Researcher: How does a nanobody grip a site where exposed strand backbone and hydrophobic side chains lie among charges of both signs? The target is a Chitinophagaceae protein containing the C-terminal domain of capsular polysaccharide assembling protein CapF.

Target: MVSVTPVTEIGADARGTTHVFDNDRTGQLMVTYRVAGSVSGRHYHTGRSPHKNPERLVLMSGTAVINWLHIETKATGSCTATAPAIIEIQPLAWHEVVAQTDIAVLELNSLKDGRGDTFNMEGNALY

Starting nanobody: DVQLVESGGGLVQAGGSLRLSCAASGFTISDYDMYWGRQAPGKGREWVSGIYIYGSFTAYASSVKGRFTISRDNAKNTLYLQMNNLKPEDTALYYCVKFIPLSELGPNGEGGILYWGQGTQVTVSS

In silico complex, binder last:
């Protein structure tokens, strides 16, 4: 339900590293910063928008744990993402993102992609 | 007034078992999602396991799944971590952790912050 894929490194030198990934999502995207010891998400989507089927996040810095539960099958899991990484979250996966360090995230979706399609564990709409 | 007091740590040989306890006060443990975390020497804090109110489920880091079991006793207001088949890499300071939800909900979902206890040391010798 949740996968983590390292972003490919193509170069490194005394200034740092460069990584690349392919992207086909357009329009408004979101940049999100979270402090170490915070927890975000704690919701699921049904995937009405293509940009929530799957939800795709790019972890740009830091380390996070993604804990998840599939609302229908009740399967559970936990993934660790270390930047730079792409995190994909399938529809019906309730998930939380636990910031192990300070993190920076590029979300390959907009708020509109989740409007009317964001639910808590009890199935109540959040916005 | 919130306190988390961990106990049950100690020195154990590889392959052994320990049960950690976390006595909670200042809140009712059954009202909150609770976690265990740990910090090995020279490393950052690591999430280990969680127990969740809604969904009635538990979750584990891949490094401990199948060996550790999180549980709670609501009558004693206590969280437990049963640790079996311990390995030297499990050596760490282990923390009881409370999820504290934020009162504001937003487009980023139901978020919050973590409150960590004082910790109990677990040392696994080879």
């Amino acid at each position: 339900m949740v996968s983590v894929t390292p972003v490919t490194e193509i170069g490194a030198d005394a200034r740092g590293t460069t990584h690349v990934f392919d992207n086909d999502r357009t329009g408004q995207l979101m940049v999100t910063y979270r402090v170490a010891g915070s927890v975000s998400g704690r919701h699921y989507h049904t995937g009405r928008s293509p940009h929530k089927n799957p939800e795709r996040l790019v972890l740009m810095s830091g380390t996070a744990v993604i804990n998840w539960l599939h609302i229908e099958t009740k399967a559970t899991g936990s993934c660790t993402a270390t930047a730079p990484a792409i995190i994909e979250i399938q529809p019906l996966a309730w998930h939380e993102v636990v910031a192990q360090t300070d993190i920076a995230v590029l979300e390959l979706n907009s708020l509109k992609d989740g409007r009317g399609d964001t639910f808590n564990m009890e199935g109540n709409a959040l916005y | 007034d919130v306190q988390l007091v961990e106990s049950g740590g100690g020195l154990v040989q590889a392959g052994g078992s320990l049960r950690l306890s976390c006595a909670a006060s200042g809140f009712t443990i059954s009202d909150y999602d609770m976690y265990w975390g740990r910090q090995a020497p020279g490393k950052g804090r690591e999430w280990v396991s969680g127990i969740y109110i809604y969904g009635s489920f538990t979750a584990y880091a891949s490094s401990v799944k199948g060996r550790f079991t999180i549980s709670r006793d609501n009558a004693k207001n206590t969280l437990y971590l049963q640790m079996n088949n311990l390995k030297p890499e499990d050596t760490a300071l282990y923390y009881c952790v409370k999820f504290i939800p934020l009162s504001e909900l937003g487009p980023n979902g139901e978020g919050g912050i973590l409150y960590w206890g004082q910790g109990t040391q677990v040392t696994v010798s080879s």

Modeller: Every structure and binding change here is computed, not measured. Numbering runs sequentially along each chain. The binder's CDR3 pairs with target backbone at Gly37, Val39 and Gly41, CDR1 meets target Arg42 and Glu96, and CDR2 aromatics cover the area around target Trp94. Each step mutates the running best.

Researcher: Does Y54V tend to improve or spoil binding?

Modeller: It improves predicted binding and is carried forward. In CDR2, valine keeps tyrosine's contacts with target Met121 and Glu122 but gives up the hydrogen bond to Glu122. A smaller side chain may suit this spot.

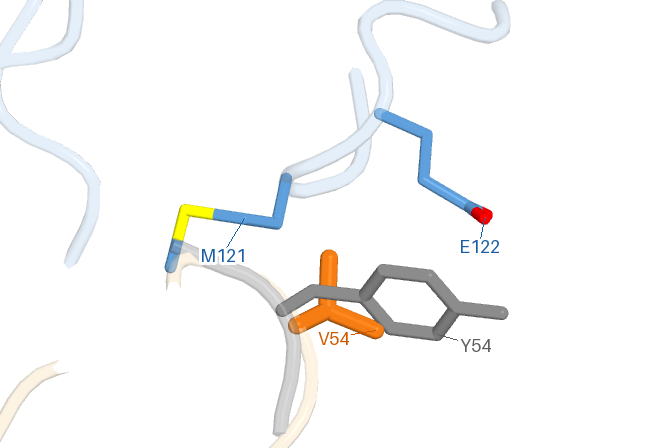
Y54V beside target Met121 and Glu122, with the old side chain gray, the new one orange and target residues blue. The close-ups each come from a single predicted structure, whose polar contacts are dashed; the text follows the consensus of the predictions, so the two can differ.

Researcher: Does S56D+I100N+N108G bind better or worse than the running best?

Modeller: Far worse, by prediction, with no reliable placement. Binder Ser56 and Ile100 have no steady contacts, and Asn108 only grazes target Arg34 and Gly41, so the contacts don't explain it.

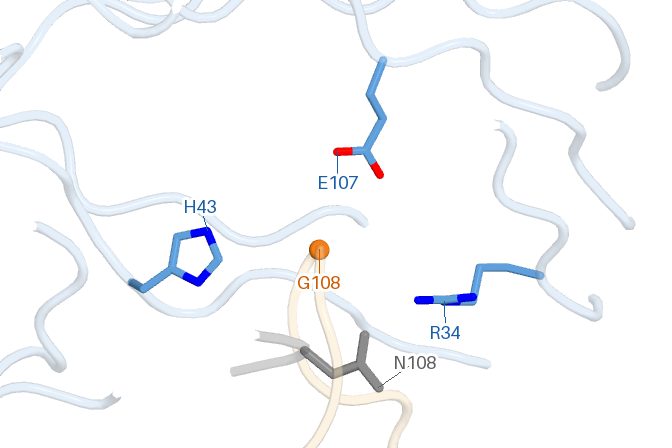
N108G laid onto the earlier pose, with target Arg34, His43 and Glu107.

Researcher: Is I53S+F57W+L105N a weaker or stronger partner?

Modeller: Much weaker in the model, which finds no convincing complex. Of the binder residues replaced, only Phe57 steadily touches the target, at Leu69, Thr76, Trp94 and Met121. The other two might support their own loops, but no mutation is isolated.

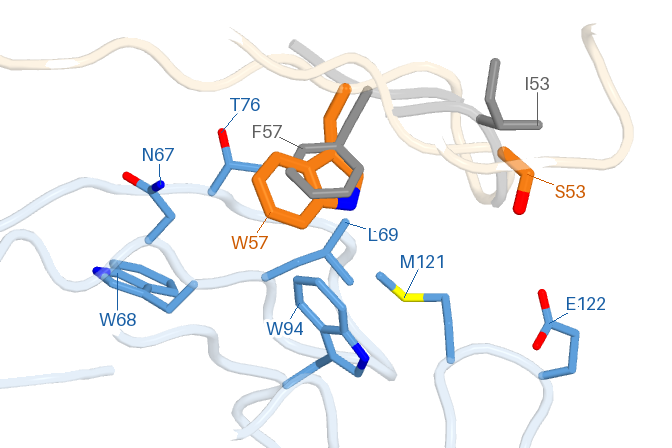
F57W and I53S with target residues including Leu69, Trp94 and Met121.

Researcher: Does Y35K+V54L+L114F favour binding or disfavour it?

Modeller: It strongly disfavours modelled binding and leaves the pose uncertain. Binder Tyr35 hydrogen-bonds to target Arg42 and Glu96, and lysine might repel that arginine. Extra bulk at binder position 54, by target Met121, or 114, by target Gly37 and Val39, could also matter.

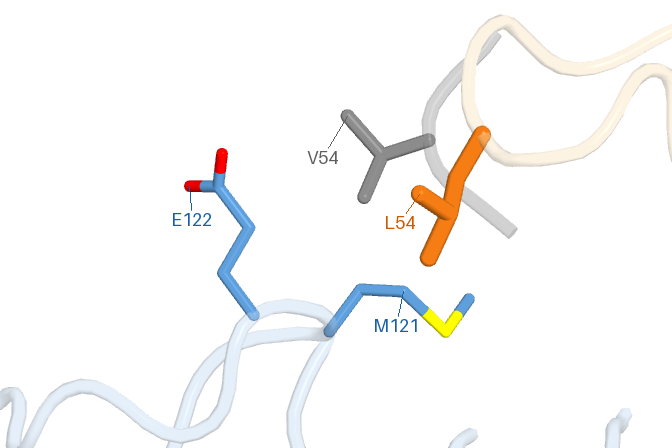
V54L laid onto the earlier pose, with target Met121 and Glu122.

Researcher: Does I113L bind less or more avidly than the running best?

Modeller: Far less avidly, the prediction says, and without a dependable pose. CDR3's Ile113 merely brushes target Gly37 and Ser38, which hardly accounts for so large an effect.

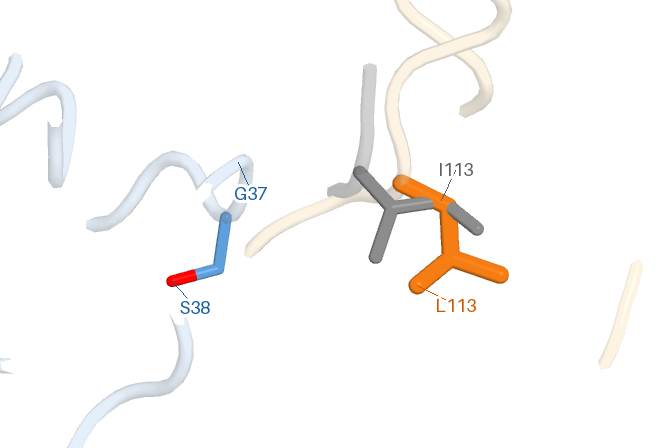
I113L laid onto the earlier pose, with target Gly37 and Ser38.

Researcher: Does Y52K improve or spoil binding?

Modeller: It is predicted to spoil it badly. CDR2's Tyr52 hydrogen-bonds to target Asn67 and Glu96 and rests against Trp94. Lysine instead touches target Met121 and puts positive charge near Arg42. Binder Glu110 gains contact with that arginine, while binder Trp47 loses a backbone hydrogen bond to target Gln100. The missing ring and the repulsion probably both hurt.

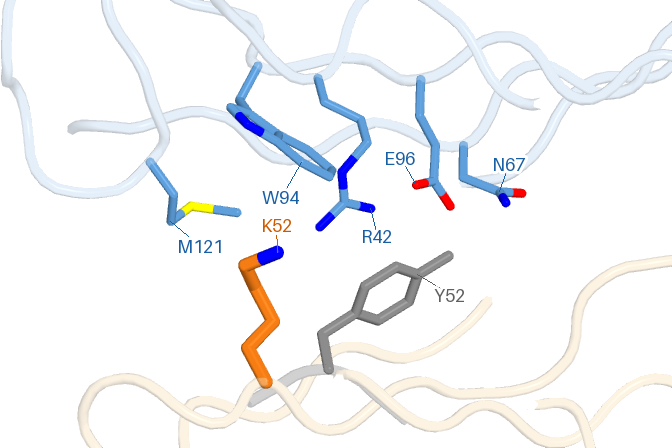
Y52K among target Arg42, Asn67, Trp94, Glu96 and Met121.

Researcher: Would G111V+L114F bind better or worse?

Modeller: Worse; computed binding drops sharply, and no trustworthy pose emerges. In CDR3, Gly111 skims target Val39 and Ser40, and Leu114 pairs with the backbone of target Gly37. Either larger side chain might hinder this close approach.

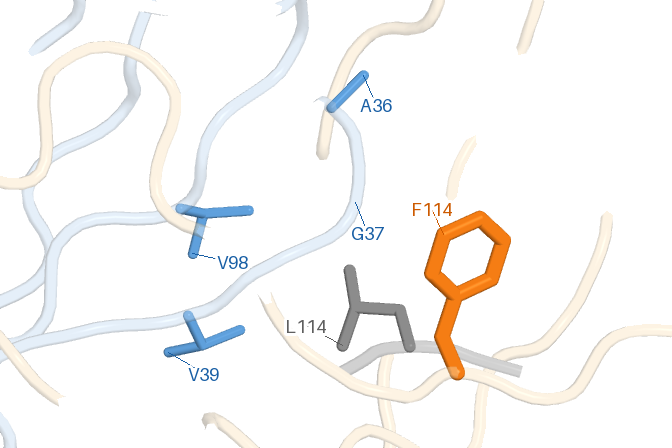
L114F laid onto the earlier pose, with target Ala36, Gly37, Val39 and Val98.

Researcher: Is F57W+E110P+I113L a weaker or stronger partner?

Modeller: Stronger, it appears from the model, and it becomes the running best. Binder Trp57 keeps phenylalanine's contacts, and its broader ring adds target Asn67 and Trp68. Binder Pro110 retains the backbone bond to target Gly41 and contact with Leu126, but loses glutamate's hydrogen bond to target Asn120. Binder Leu113 settles against target Ser38, while binder Pro107 loses its packing with target Leu111 and Tyr127. No single mutation gets the credit, and since I113L fares badly alone, context evidently matters.

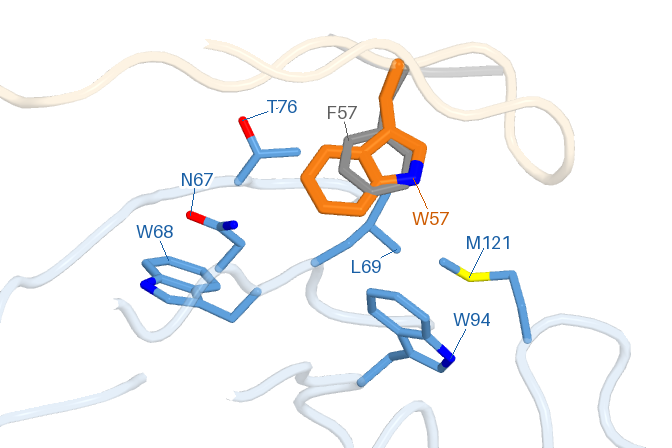
F57W with target Asn67, Trp68, Leu69, Thr76, Trp94 and Met121.

Researcher: Does L113A favour binding or disfavour it?

Modeller: It heavily disfavours predicted binding. Alanine loses leucine's contact with target Ser38, and the binder shifts. The backbone bonds to target Gly37 and Gly41 go, as does binder Trp47's contact with target Ser78. The longer side chain may help align CDR3 in this design.

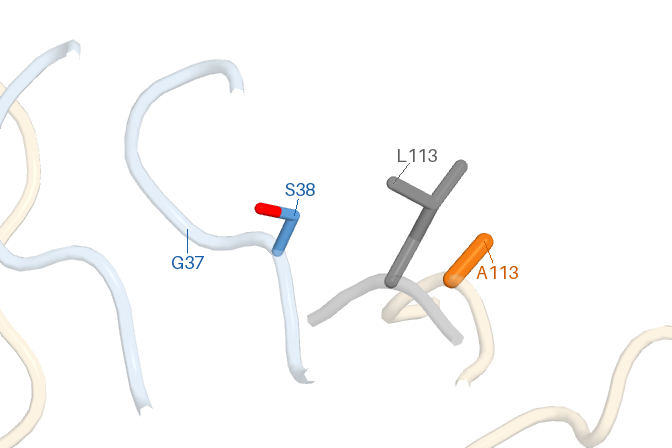
L113A beside target Gly37 and Ser38.

Researcher: Does V54A+P107G bind less or more avidly?

Modeller: More avidly in the model, and both mutations are kept. Binder Ala54 still touches target Met121 but leaves Glu122, and binder Gly107 drops proline's faint contact with target Leu111. Binder Pro110 trades its bond to target Gly41 for packing against Arg42. Less bulk or a freer CDR3 could be responsible.

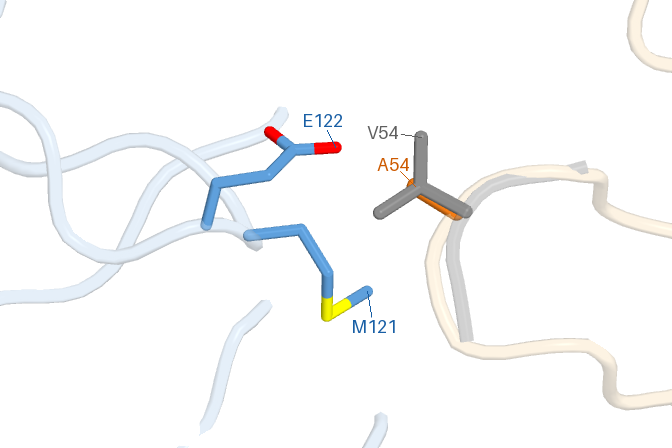
V54A beside target Met121 and Glu122.

Researcher: Does Y35L+G109L+L114S improve or spoil binding?

Modeller: It severely spoils computed binding, leaving no credible arrangement. Leucine cannot make binder Tyr35's hydrogen bonds, and serine lacks the hydrophobic surface binder Leu114 offers target Val39. Either loss might count, while binder Gly109 has only a glancing contact with target Tyr127.

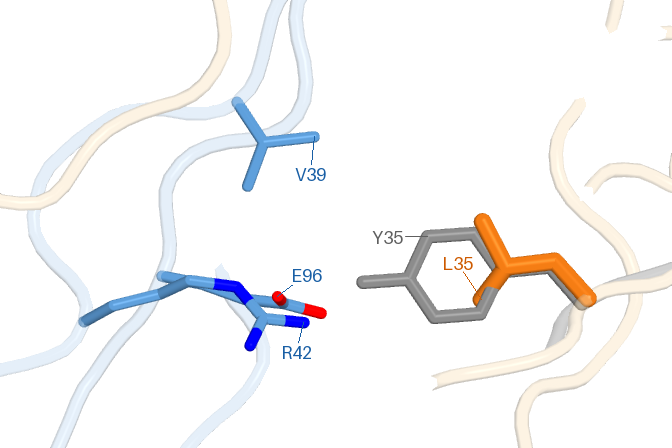
Y35L laid onto the earlier pose, with target Val39, Arg42 and Glu96.

Researcher: If I order D33S+F99Y+G112L, should I expect better or worse binding?

Modeller: Expect far worse; the model cannot place it reliably. Serine removes binder Asp33's salt bridge to target Arg42. Binder Phe99, against target Val39 and Arg42, gains a hydroxyl, and binder Gly112, paired with that valine's backbone, gains bulk. Any of these might contribute.

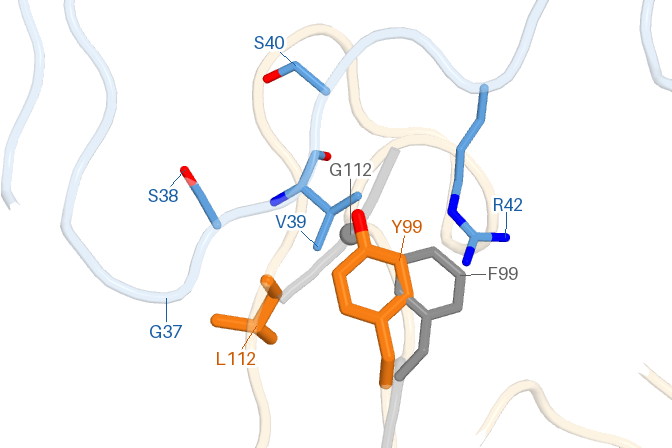
F99Y and G112L laid onto the earlier pose, with target Gly37 through Ser40 and Arg42.

Researcher: Is F99L a weaker or stronger partner?

Modeller: Apparently neither, by prediction, so phenylalanine stays. Leucine also covers target Val39 and Arg42, and binder Pro110 gains a backbone hydrogen bond to that arginine. An aromatic ring seems dispensable here.

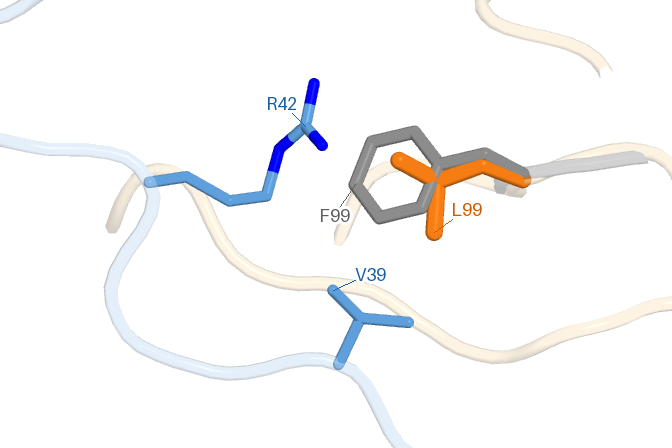
F99L beside target Val39 and Arg42.

Researcher: Does G109A favour binding or disfavour it?

Modeller: Neither, the model suggests, and it isn't kept. Both CDR3 residues just skim target Tyr127, and binder Pro110 loses its packing with target Arg42 at no evident cost.

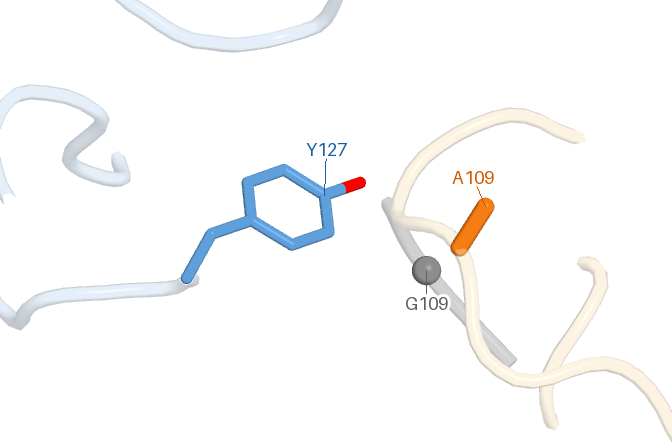
G109A beside target Tyr127.

Researcher: Does D33M+Y52K bind less or more avidly?

Modeller: Much less avidly, as computed, with the pose unresolved. It removes both the salt bridge to target Arg42 and the tyrosine bonded to target Asn67 and Glu96. Given its earlier result, Y52K alone might explain this.

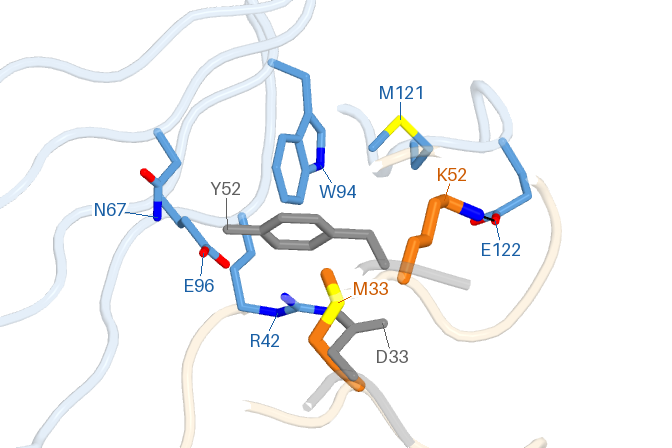
Y52K and D33M with target residues including Arg42, Asn67 and Glu96.

Researcher: Does T58S bind better or worse?

Modeller: Predicted binding is about the same, so threonine remains. Either CDR2 residue scarcely reaches target Thr76, so the methyl group probably adds little.

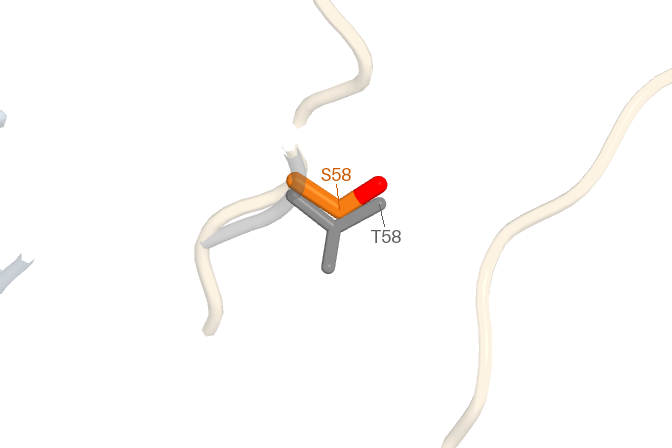
T58S, with no target residue close enough to draw.

Researcher: Is A54Y+S56G+P110D a weaker or stronger partner?

Modeller: Far weaker in the prediction. Binder Tyr54 regains target Glu122, and position 56 still lacks steady contact. Binder Asp110 exchanges proline's packing against target Arg42 and Leu126 for a hydrogen bond to His43, while binder Trp57 loses target Asn67. Lost packing or restored bulk could be the cause.

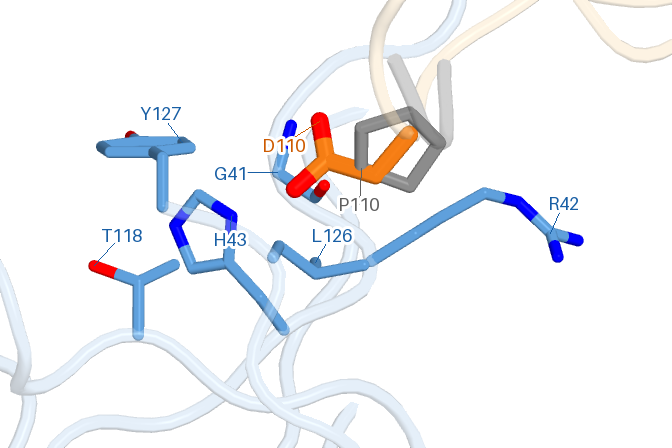
P110D with target residues including Arg42, His43 and Leu126.

Researcher: Does G112E favour binding or disfavour it?

Modeller: It strongly disfavours modelled binding. Glutamate forms a salt bridge with target Arg42, but glycine's backbone pairing with target Val39 disappears and the binder moves. Its framework gains contacts with target Gly37, Val98 and Gln100, while its Trp57, Pro110 and Leu113 lose target Trp94, Arg42 and Ser38, respectively. The charge pair apparently cannot repay the disrupted fit.

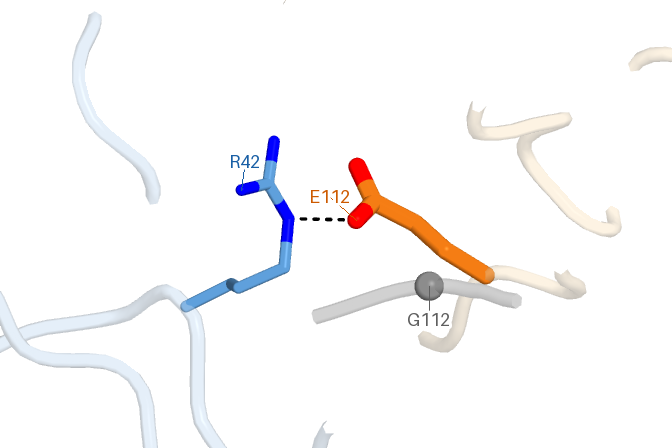
G112E with target Arg42, the old binder laid onto the new pose.

Researcher: Which design is best overall?

Modeller: The one carrying Y54A+F57W+P107G+E110P+I113L. It is predicted to bind far better than the start, with a confidently modelled interface.

Its sequence: DVQLVESGGGLVQAGGSLRLSCAASGFTISDYDMYWGRQAPGKGREWVSGIYIAGSWTAYASSVKGRFTISRDNAKNTLYLQMNNLKPEDTALYYCVKFIPLSELGGNGPGGLLYWGQGTQVTVSS

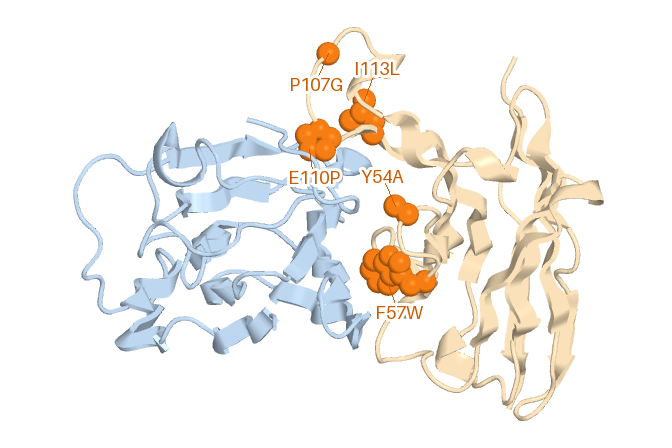
The final complex, with the target pale blue, the binder pale orange and side chains that differ from the start as orange spheres.

Researcher: What does this target want from a binder?

Modeller: The predictions favour keeping a polar core: binder Asp33 against target Arg42, and binder Tyr35 and Tyr52 bonded to target Glu96. Of these, only Tyr52 is tested alone. In CDR3 they favour Gly112 and Leu114 pairing with the target strand, and a hydrophobic residue, phenylalanine or leucine, at 99. Framework Trp47 also sits in the interface but is never varied.

They favour a small side chain at binder position 54, with alanine arriving alongside Gly107, and Trp57, Pro110 and Leu113 as a set. They argue against lysine at 52, glutamate at 112, alanine at 113, and adopting Leu113 on its own.